Scientist: The target is an RNA polymerase sigma factor from the Bacteroidota/Chlorobiota group, possibly just one domain of it: MKNGLRDDPAFLEALSLHHDDLARFARSLTRSRDDAQDLVAETILKTLESWNSVRDPQAFRTYLFRTAHRVYMRQQLRRRLFHPWPEDLDIVASDPQPDTQTDASLVRAMLQRLPAQYRECLVMVDVLGWTPAEVVEIHGGTVGGLKARLLRAREALRKEAMRGQHE

The starting design is an 86-residue minibinder: MLDEKDFEKLKKKINKKREKNPDISAEDFAKSVAKDLIEAFEKAGINVKNEDDLLMQLFLASVFIGLAELFKKIWEEAKKILKKRR

How does it sit?

Colleague: The structures and binding effects here are a model's estimates, and none has been measured. The binder's third helix lays M56, F59, L60, V63 and F64 against a target surface that includes V107, L111, V127, L157 and M162. Around that patch, binder D52 forms a salt bridge with target R108, while D53 and Q57 hydrogen-bond to the target backbone at A104 and D103. The binder's N-terminus and fourth helix add flanking contacts.

Scientist: Start with binder swaps M1→P, D52→I and K72→G. M1 meets target D103 and M110, D52 meets A104 and R108, and K72 grazes D21 and L128. Keep or toss?

Colleague: Toss; predicted binding worsens. The model cannot place this design reliably. Isoleucine cannot form D52's salt bridge, and glycine may loosen the fourth helix, but the causes can't be separated.

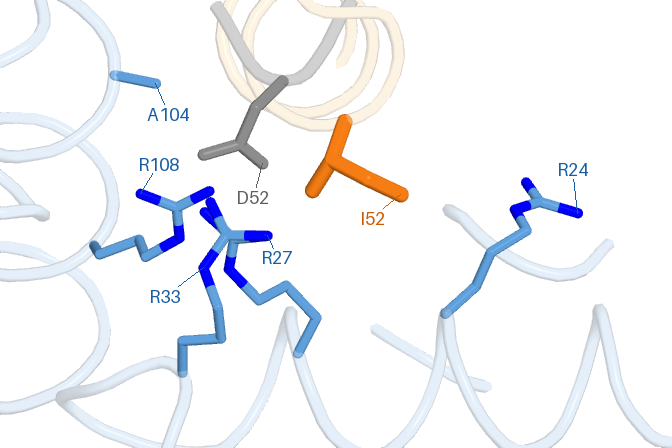
D52→I near target A104 and R108, with the old side chain gray, the new one orange and target residues blue. These views use one predicted model apiece and draw its polar contacts as dashes; the discussion ignores those that don't recur across predictions.

Scientist: Binder V63 rests on target R154 and L157, F64 on R158 and M162, and A68 on D126. Do V63→T, F64→W and A68→V help or hurt?

Colleague: They are predicted to hurt, and the docking becomes uncertain. Threonine brings a hydroxyl into a greasy contact, while the other two add bulk that may not fit.

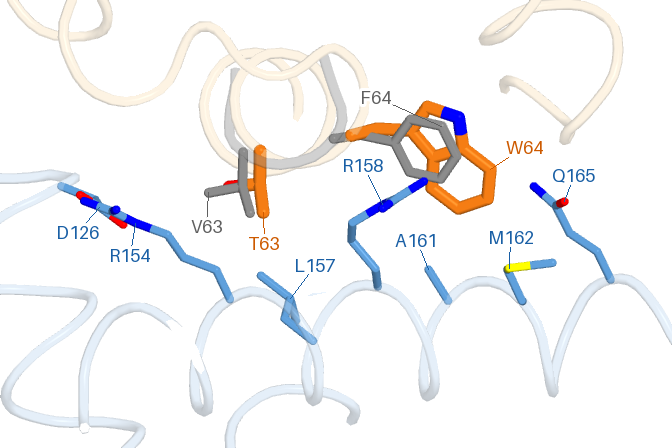
V63→T and F64→W near target R154, L157, R158 and M162.

Scientist: Binder M1 lies against target M110, D3 brushes Q165, and K72 brushes D21 and L128. What would you anticipate from M1→Q, D3→K and K72→E?

Colleague: A decline in predicted binding, with no dependable pose. Glutamate at 72 may repel target D21, and glutamine is a less oily partner for M110.

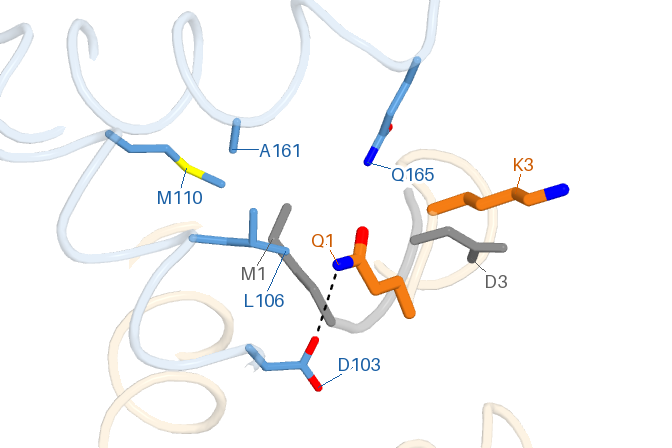
M1→Q and D3→K near target D103, M110 and Q165.

Scientist: Binder L2 has a backbone hydrogen bond with target Q165, and Q57 sits against D103, bonding to its backbone. Keep L2→T and Q57→K?

Colleague: Toss them; modelled binding worsens and the placement is unclear. Lysine beside an aspartate looks attractive, but glutamine's bond is to the backbone, and lysine may not reproduce its geometry.

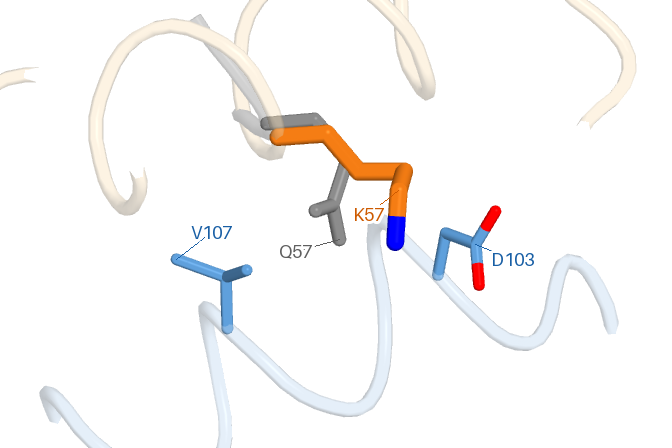
Q57→K near target D103 and V107.

Scientist: Do D52→L and V63→F help or hurt? Binder D52 pairs with target R108, and V63 touches R154 and L157.

Colleague: The prediction is that they hurt, leaving no convincing complex. Leucine gives up the charge pair, and a phenyl ring may be too large at 63.

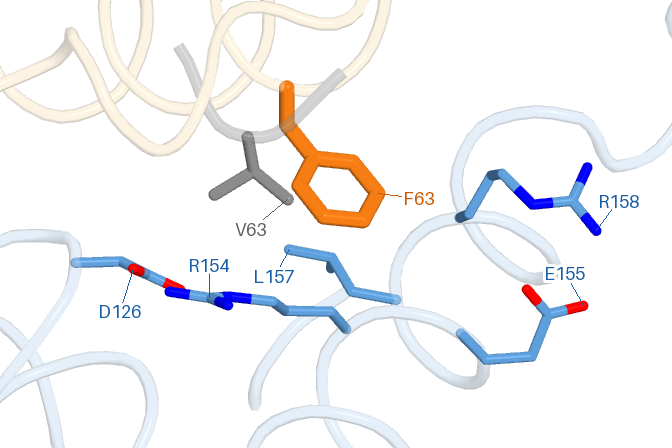
V63→F near target R154, L157 and R158.

Scientist: Binder L60 nestles against target V107, L157 and A161, with V63 also on L157. What do you expect from L60→H and V63→A?

Colleague: Weaker predicted binding, without a trustworthy pose. A polar ring at 60 and a shorter side chain at 63 probably both erode the hydrophobic contact.

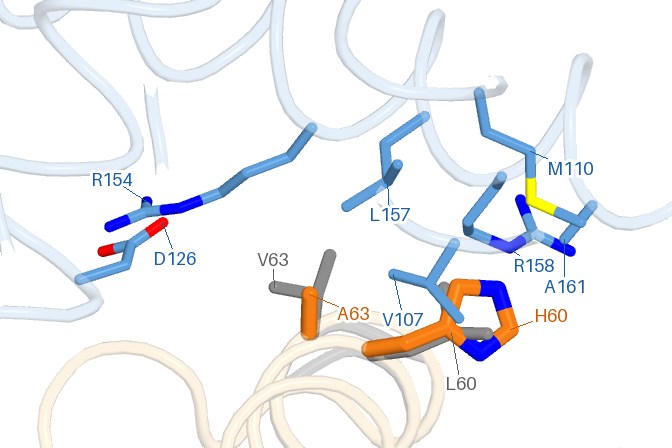
L60→H and V63→A near target V107, L157 and A161.

Scientist: Binder N47 just reaches target D103, and M56 lies across A104, V107 and R108. Keep or toss N47→D with M56→L?

Colleague: Toss; computed binding worsens, and the model settles on no clear arrangement. Aspartate may repel D103, or branched leucine may fit less well than flexible methionine. The starting design remains the current lead.

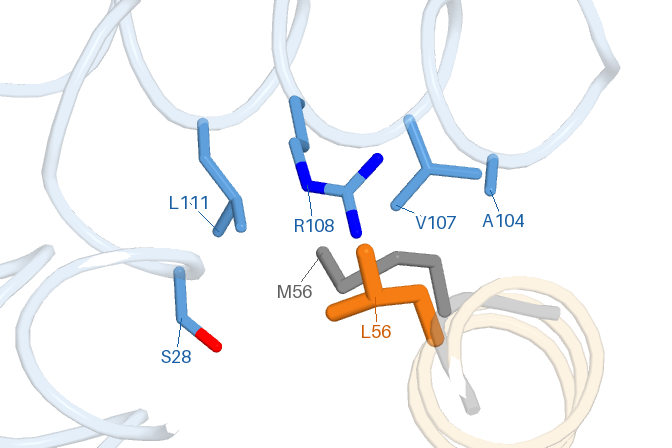
M56→L near target A104, V107 and R108.

Scientist: Binder V63 contacts target R154, L157 and R158, while K72 only skims D21 and L128. Do V63→I and K72→R help or hurt?

Colleague: They help greatly in the prediction, and this becomes the current lead. I63 keeps the R154 contact and the backbone hydrogen bond with R158. R72, although near the like-charged target R24, bonds to the backbone of V127 and L128 and rests on L128 and G129. Elsewhere, binder N47 gains a backbone bond with D103, F59 reaches V107, and L60 reaches M110. Arginine's several hydrogen-bond donors plausibly anchor the fourth helix, though isoleucine may contribute too.

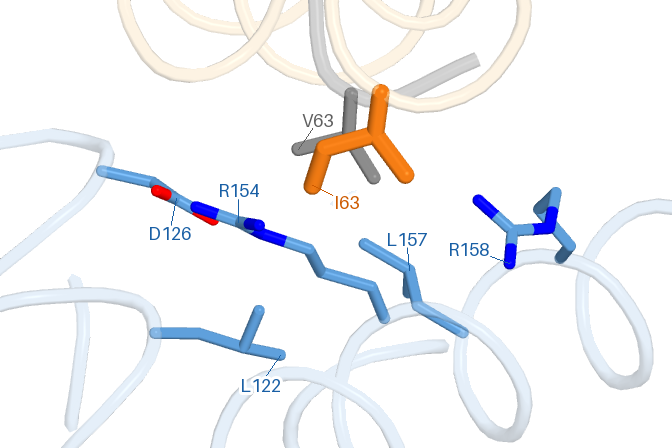
V63→I near target R154, L157 and R158.

Scientist: Binder D3 grazes target Q165, L55 leans on R24, and W75 has no lasting contact. What would D3→T, L55→F and W75→F do?

Colleague: Improve predicted binding, so all three enter the current lead. F55 spans target R24 and V127, while T3 and F75 only brush Q165 and R24, respectively. Binder D52 also gains a salt bridge with R27. The wider reach of the ring at 55 is a plausible reason, but it isn't tested alone.

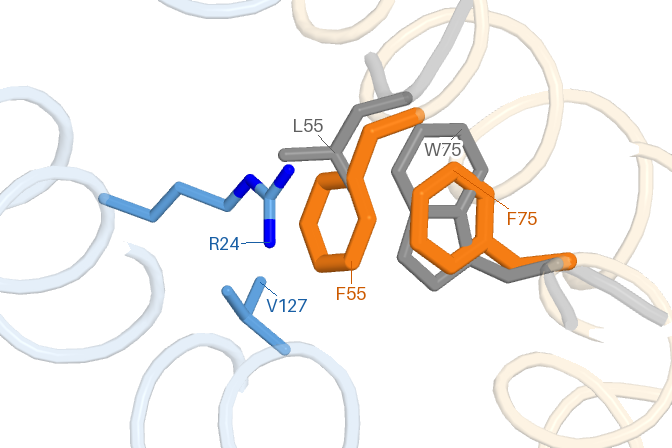
L55→F and W75→F near target R24 and V127.

Scientist: Binder L2 bonds through the backbone with target Q165, and F59 touches V107, L111, D126, V127 and L157. Are L2→Y and F59→Y worth keeping?

Colleague: No; predicted binding worsens. Y2 retains its bond. Y59 hydrogen-bonds to D126 but loses V107, L111 and V127, and binder I46, N47 and D53 lose contacts with D103. The hydroxyl may draw the ring away from its hydrophobic partners.

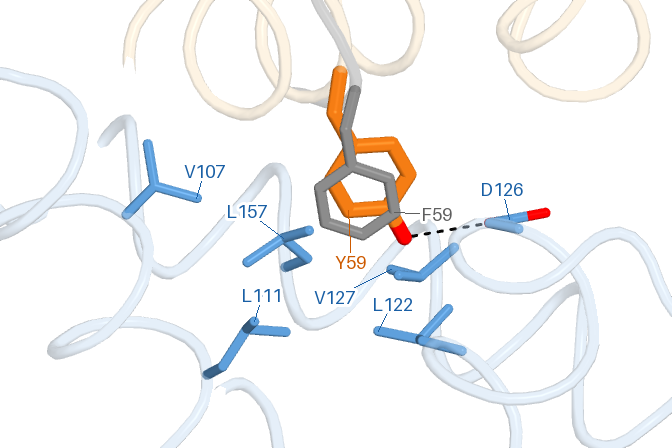
F59→Y near target V107, L111, D126, V127 and L157.

Scientist: Binder E51 has a salt bridge with target R24, which F75 also brushes. Do E51→Y and F75→D help or hurt?

Colleague: They hurt badly in the model. Neither new residue holds a contact, the binder shifts, and its D53 comes away from target D103. Losing the salt bridge may unseat this edge.

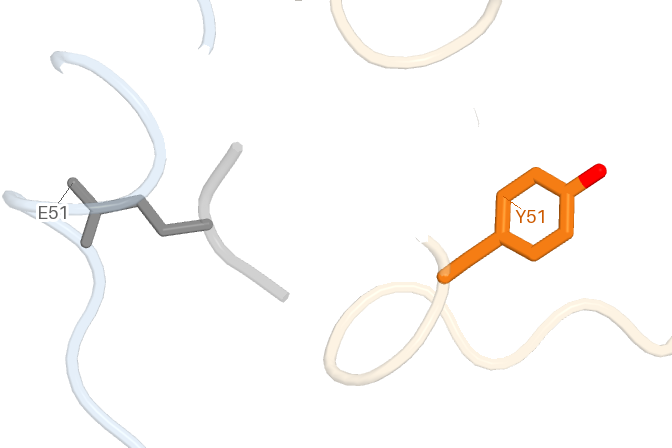
E51→Y, with the old binder laid onto the new pose.

Scientist: Binder G45 makes glancing contact with target D103, as E69 does with R154. What do you anticipate from G45→P and E69→Q?

Colleague: A steep decline in predicted binding. Q69 still grazes R154, but P45 loses its contact. Binder I46 no longer touches D103, Q57 loses its bond there, and D52 loses R27. Proline may distort a loop that needs glycine's flexibility, while glutamine removes a charge that could attract R154.

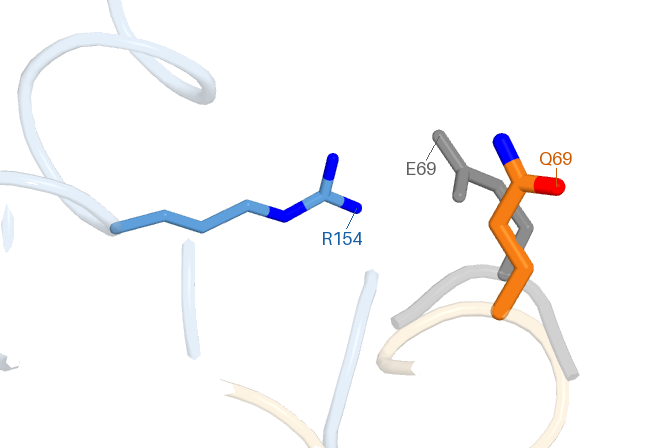
E69→Q near target R154.

Scientist: Binder F7 has no stable target contact, and F64 covers target R158, A161 and M162. R72 now pairs with D21, bonds to V127's backbone and touches L128. Keep or toss F7→H, F64→L and R72→E?

Colleague: Toss; modelled binding is far worse, with no credible pose. Glutamate would turn attraction to D21 into repulsion, though the smaller leucine or the histidine could also matter.

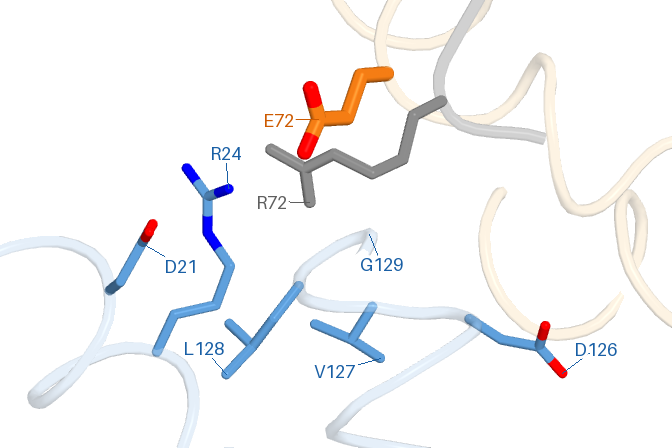
R72→E near target D21, V127 and L128.

Scientist: Binder E4 touches target M162 and has a backbone bond with Q165, while A68 now rests on R154. Do E4→Q and A68→P help or hurt?

Colleague: They are predicted to help, and both join the current lead. Q4 and P68 keep the same partners, and binder D52 gains a salt bridge with target R24. Those contacts don't really explain the gain, particularly as proline often disrupts helices.

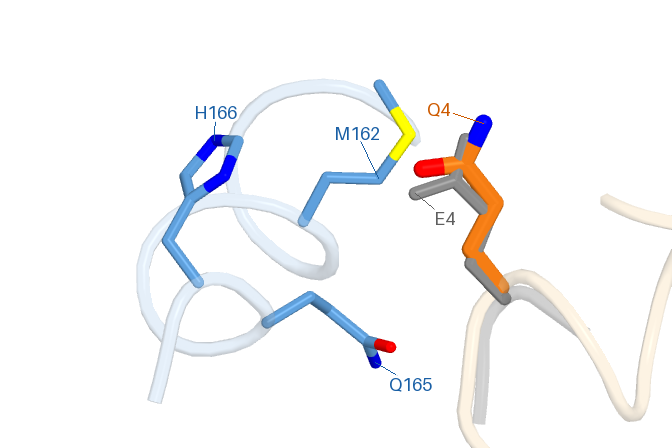
E4→Q near target M162 and Q165.

Scientist: Binder N47 has its backbone bond with target D103, F71 sits on V127, and R72 engages D21, V127 and L128. What follows from N47→D, F71→S and R72→K?

Colleague: A large drop in expected binding. D47 loses its contact, and S71 trades packing on V127 for a bond to D126's backbone. K72 still touches and bonds to L128 but misses D21 and V127, while binder D52 loses R24. Positive charge alone may not replace arginine, though all three swaps sacrifice something.

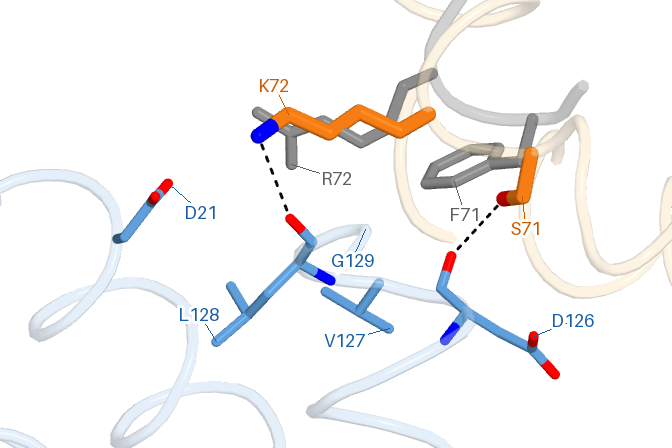
R72→K and F71→S near target D21, D126, V127 and L128.

Scientist: Binder F55 lies on target R24 and V127, and I63 on R154 and R158. Keep F55→Q and I63→H?

Colleague: Toss; predicted binding falls sharply. Q55 hydrogen-bonds to R24 but leaves V127. H63 bonds to D126 and touches R154 and L157, but loses R158. Binder R72 gains packing on V127, yet F64 loses R158 and D52 loses R24. The new polar bonds apparently don't repay the lost packing.

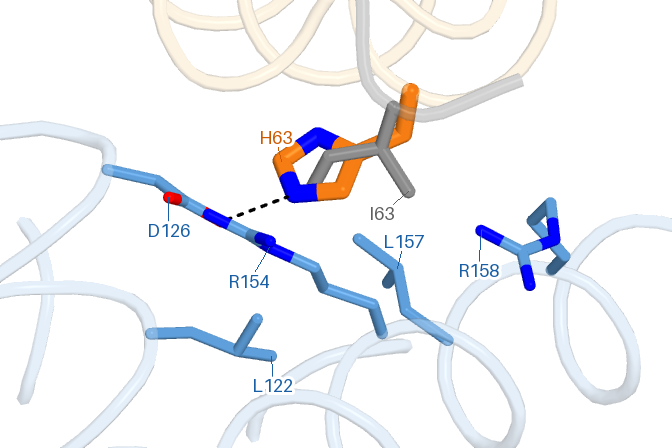
I63→H near target D126, R154, L157 and R158.

Scientist: With binder F55 on target R24 and V127, and R72 holding D21, V127 and L128, do F55→W and R72→W help or hurt?

Colleague: They hurt predicted binding severely, and no reliable pose emerges. Tryptophan may crowd position 55, and at 72 it cannot form the salt bridge.

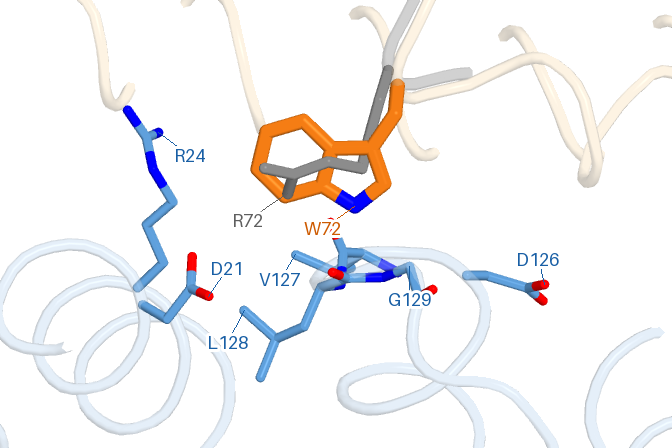
R72→W near target D21, R24, V127 and L128.

Scientist: Binder D53 bonds to the backbone of target D103 and A104, despite sharing D103's charge, and Q57 bonds to D103's backbone too. What would you expect from D53→Y and Q57→Y?

Colleague: A major predicted decline, with the placement in doubt. The charge clash would go, but two bulky rings probably cannot reproduce those close backbone bonds.

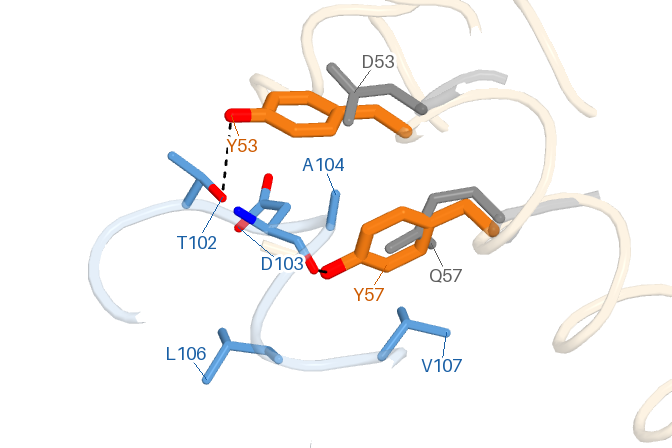
D53→Y and Q57→Y near target D103 and A104.

Scientist: Which design comes out best overall?

Colleague: The current lead, carrying D3→T, E4→Q, L55→F, V63→I, A68→P, K72→R and W75→F. It has a confidently modelled interface and is predicted to bind far better than the start.

Its sequence is: MLTQKDFEKLKKKINKKREKNPDISAEDFAKSVAKDLIEAFEKAGINVKNEDDLFMQLFLASIFIGLPELFRKIFEEAKKILKKRR

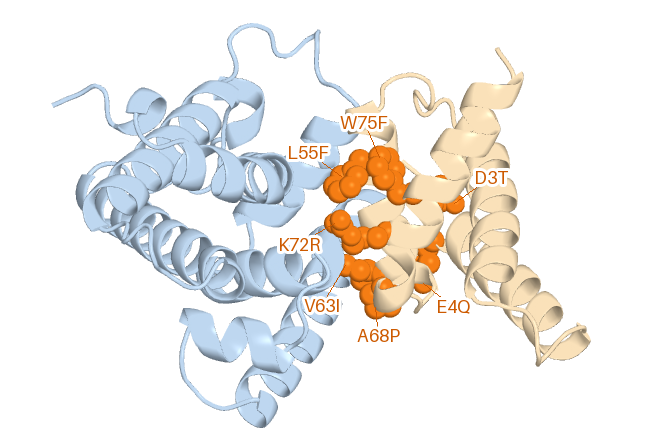
The whole final complex, with the target pale blue, the binder pale orange and side chains that differ from the start as orange spheres.

Scientist: So what does this target want from a binder?

Colleague: Every design changes several residues, so individual preferences are inferences. The predictions favor a hydrophobic face of binder M56, F59, L60, I63 and F64 against target V107, L111, L157, M162 and the side chains of R154 and R158, with phenylalanines at 55 and 71 covering V127.

Around it, they favor arginine at binder 72 for target D21 and the V127 backbone, and acids at 51 and 52 for target R24 and R108. Binder N47, D53 and Q57 supply compact polar contacts around target D103 and A104, with glycine kept at 45.

They disfavor polar groups in the hydrophobic face, even ones that gain a hydrogen bond. They also argue against tryptophan at 55 or 64, rings at 53, 57 or 63, an acid at 47, and replacing the arginine at 72.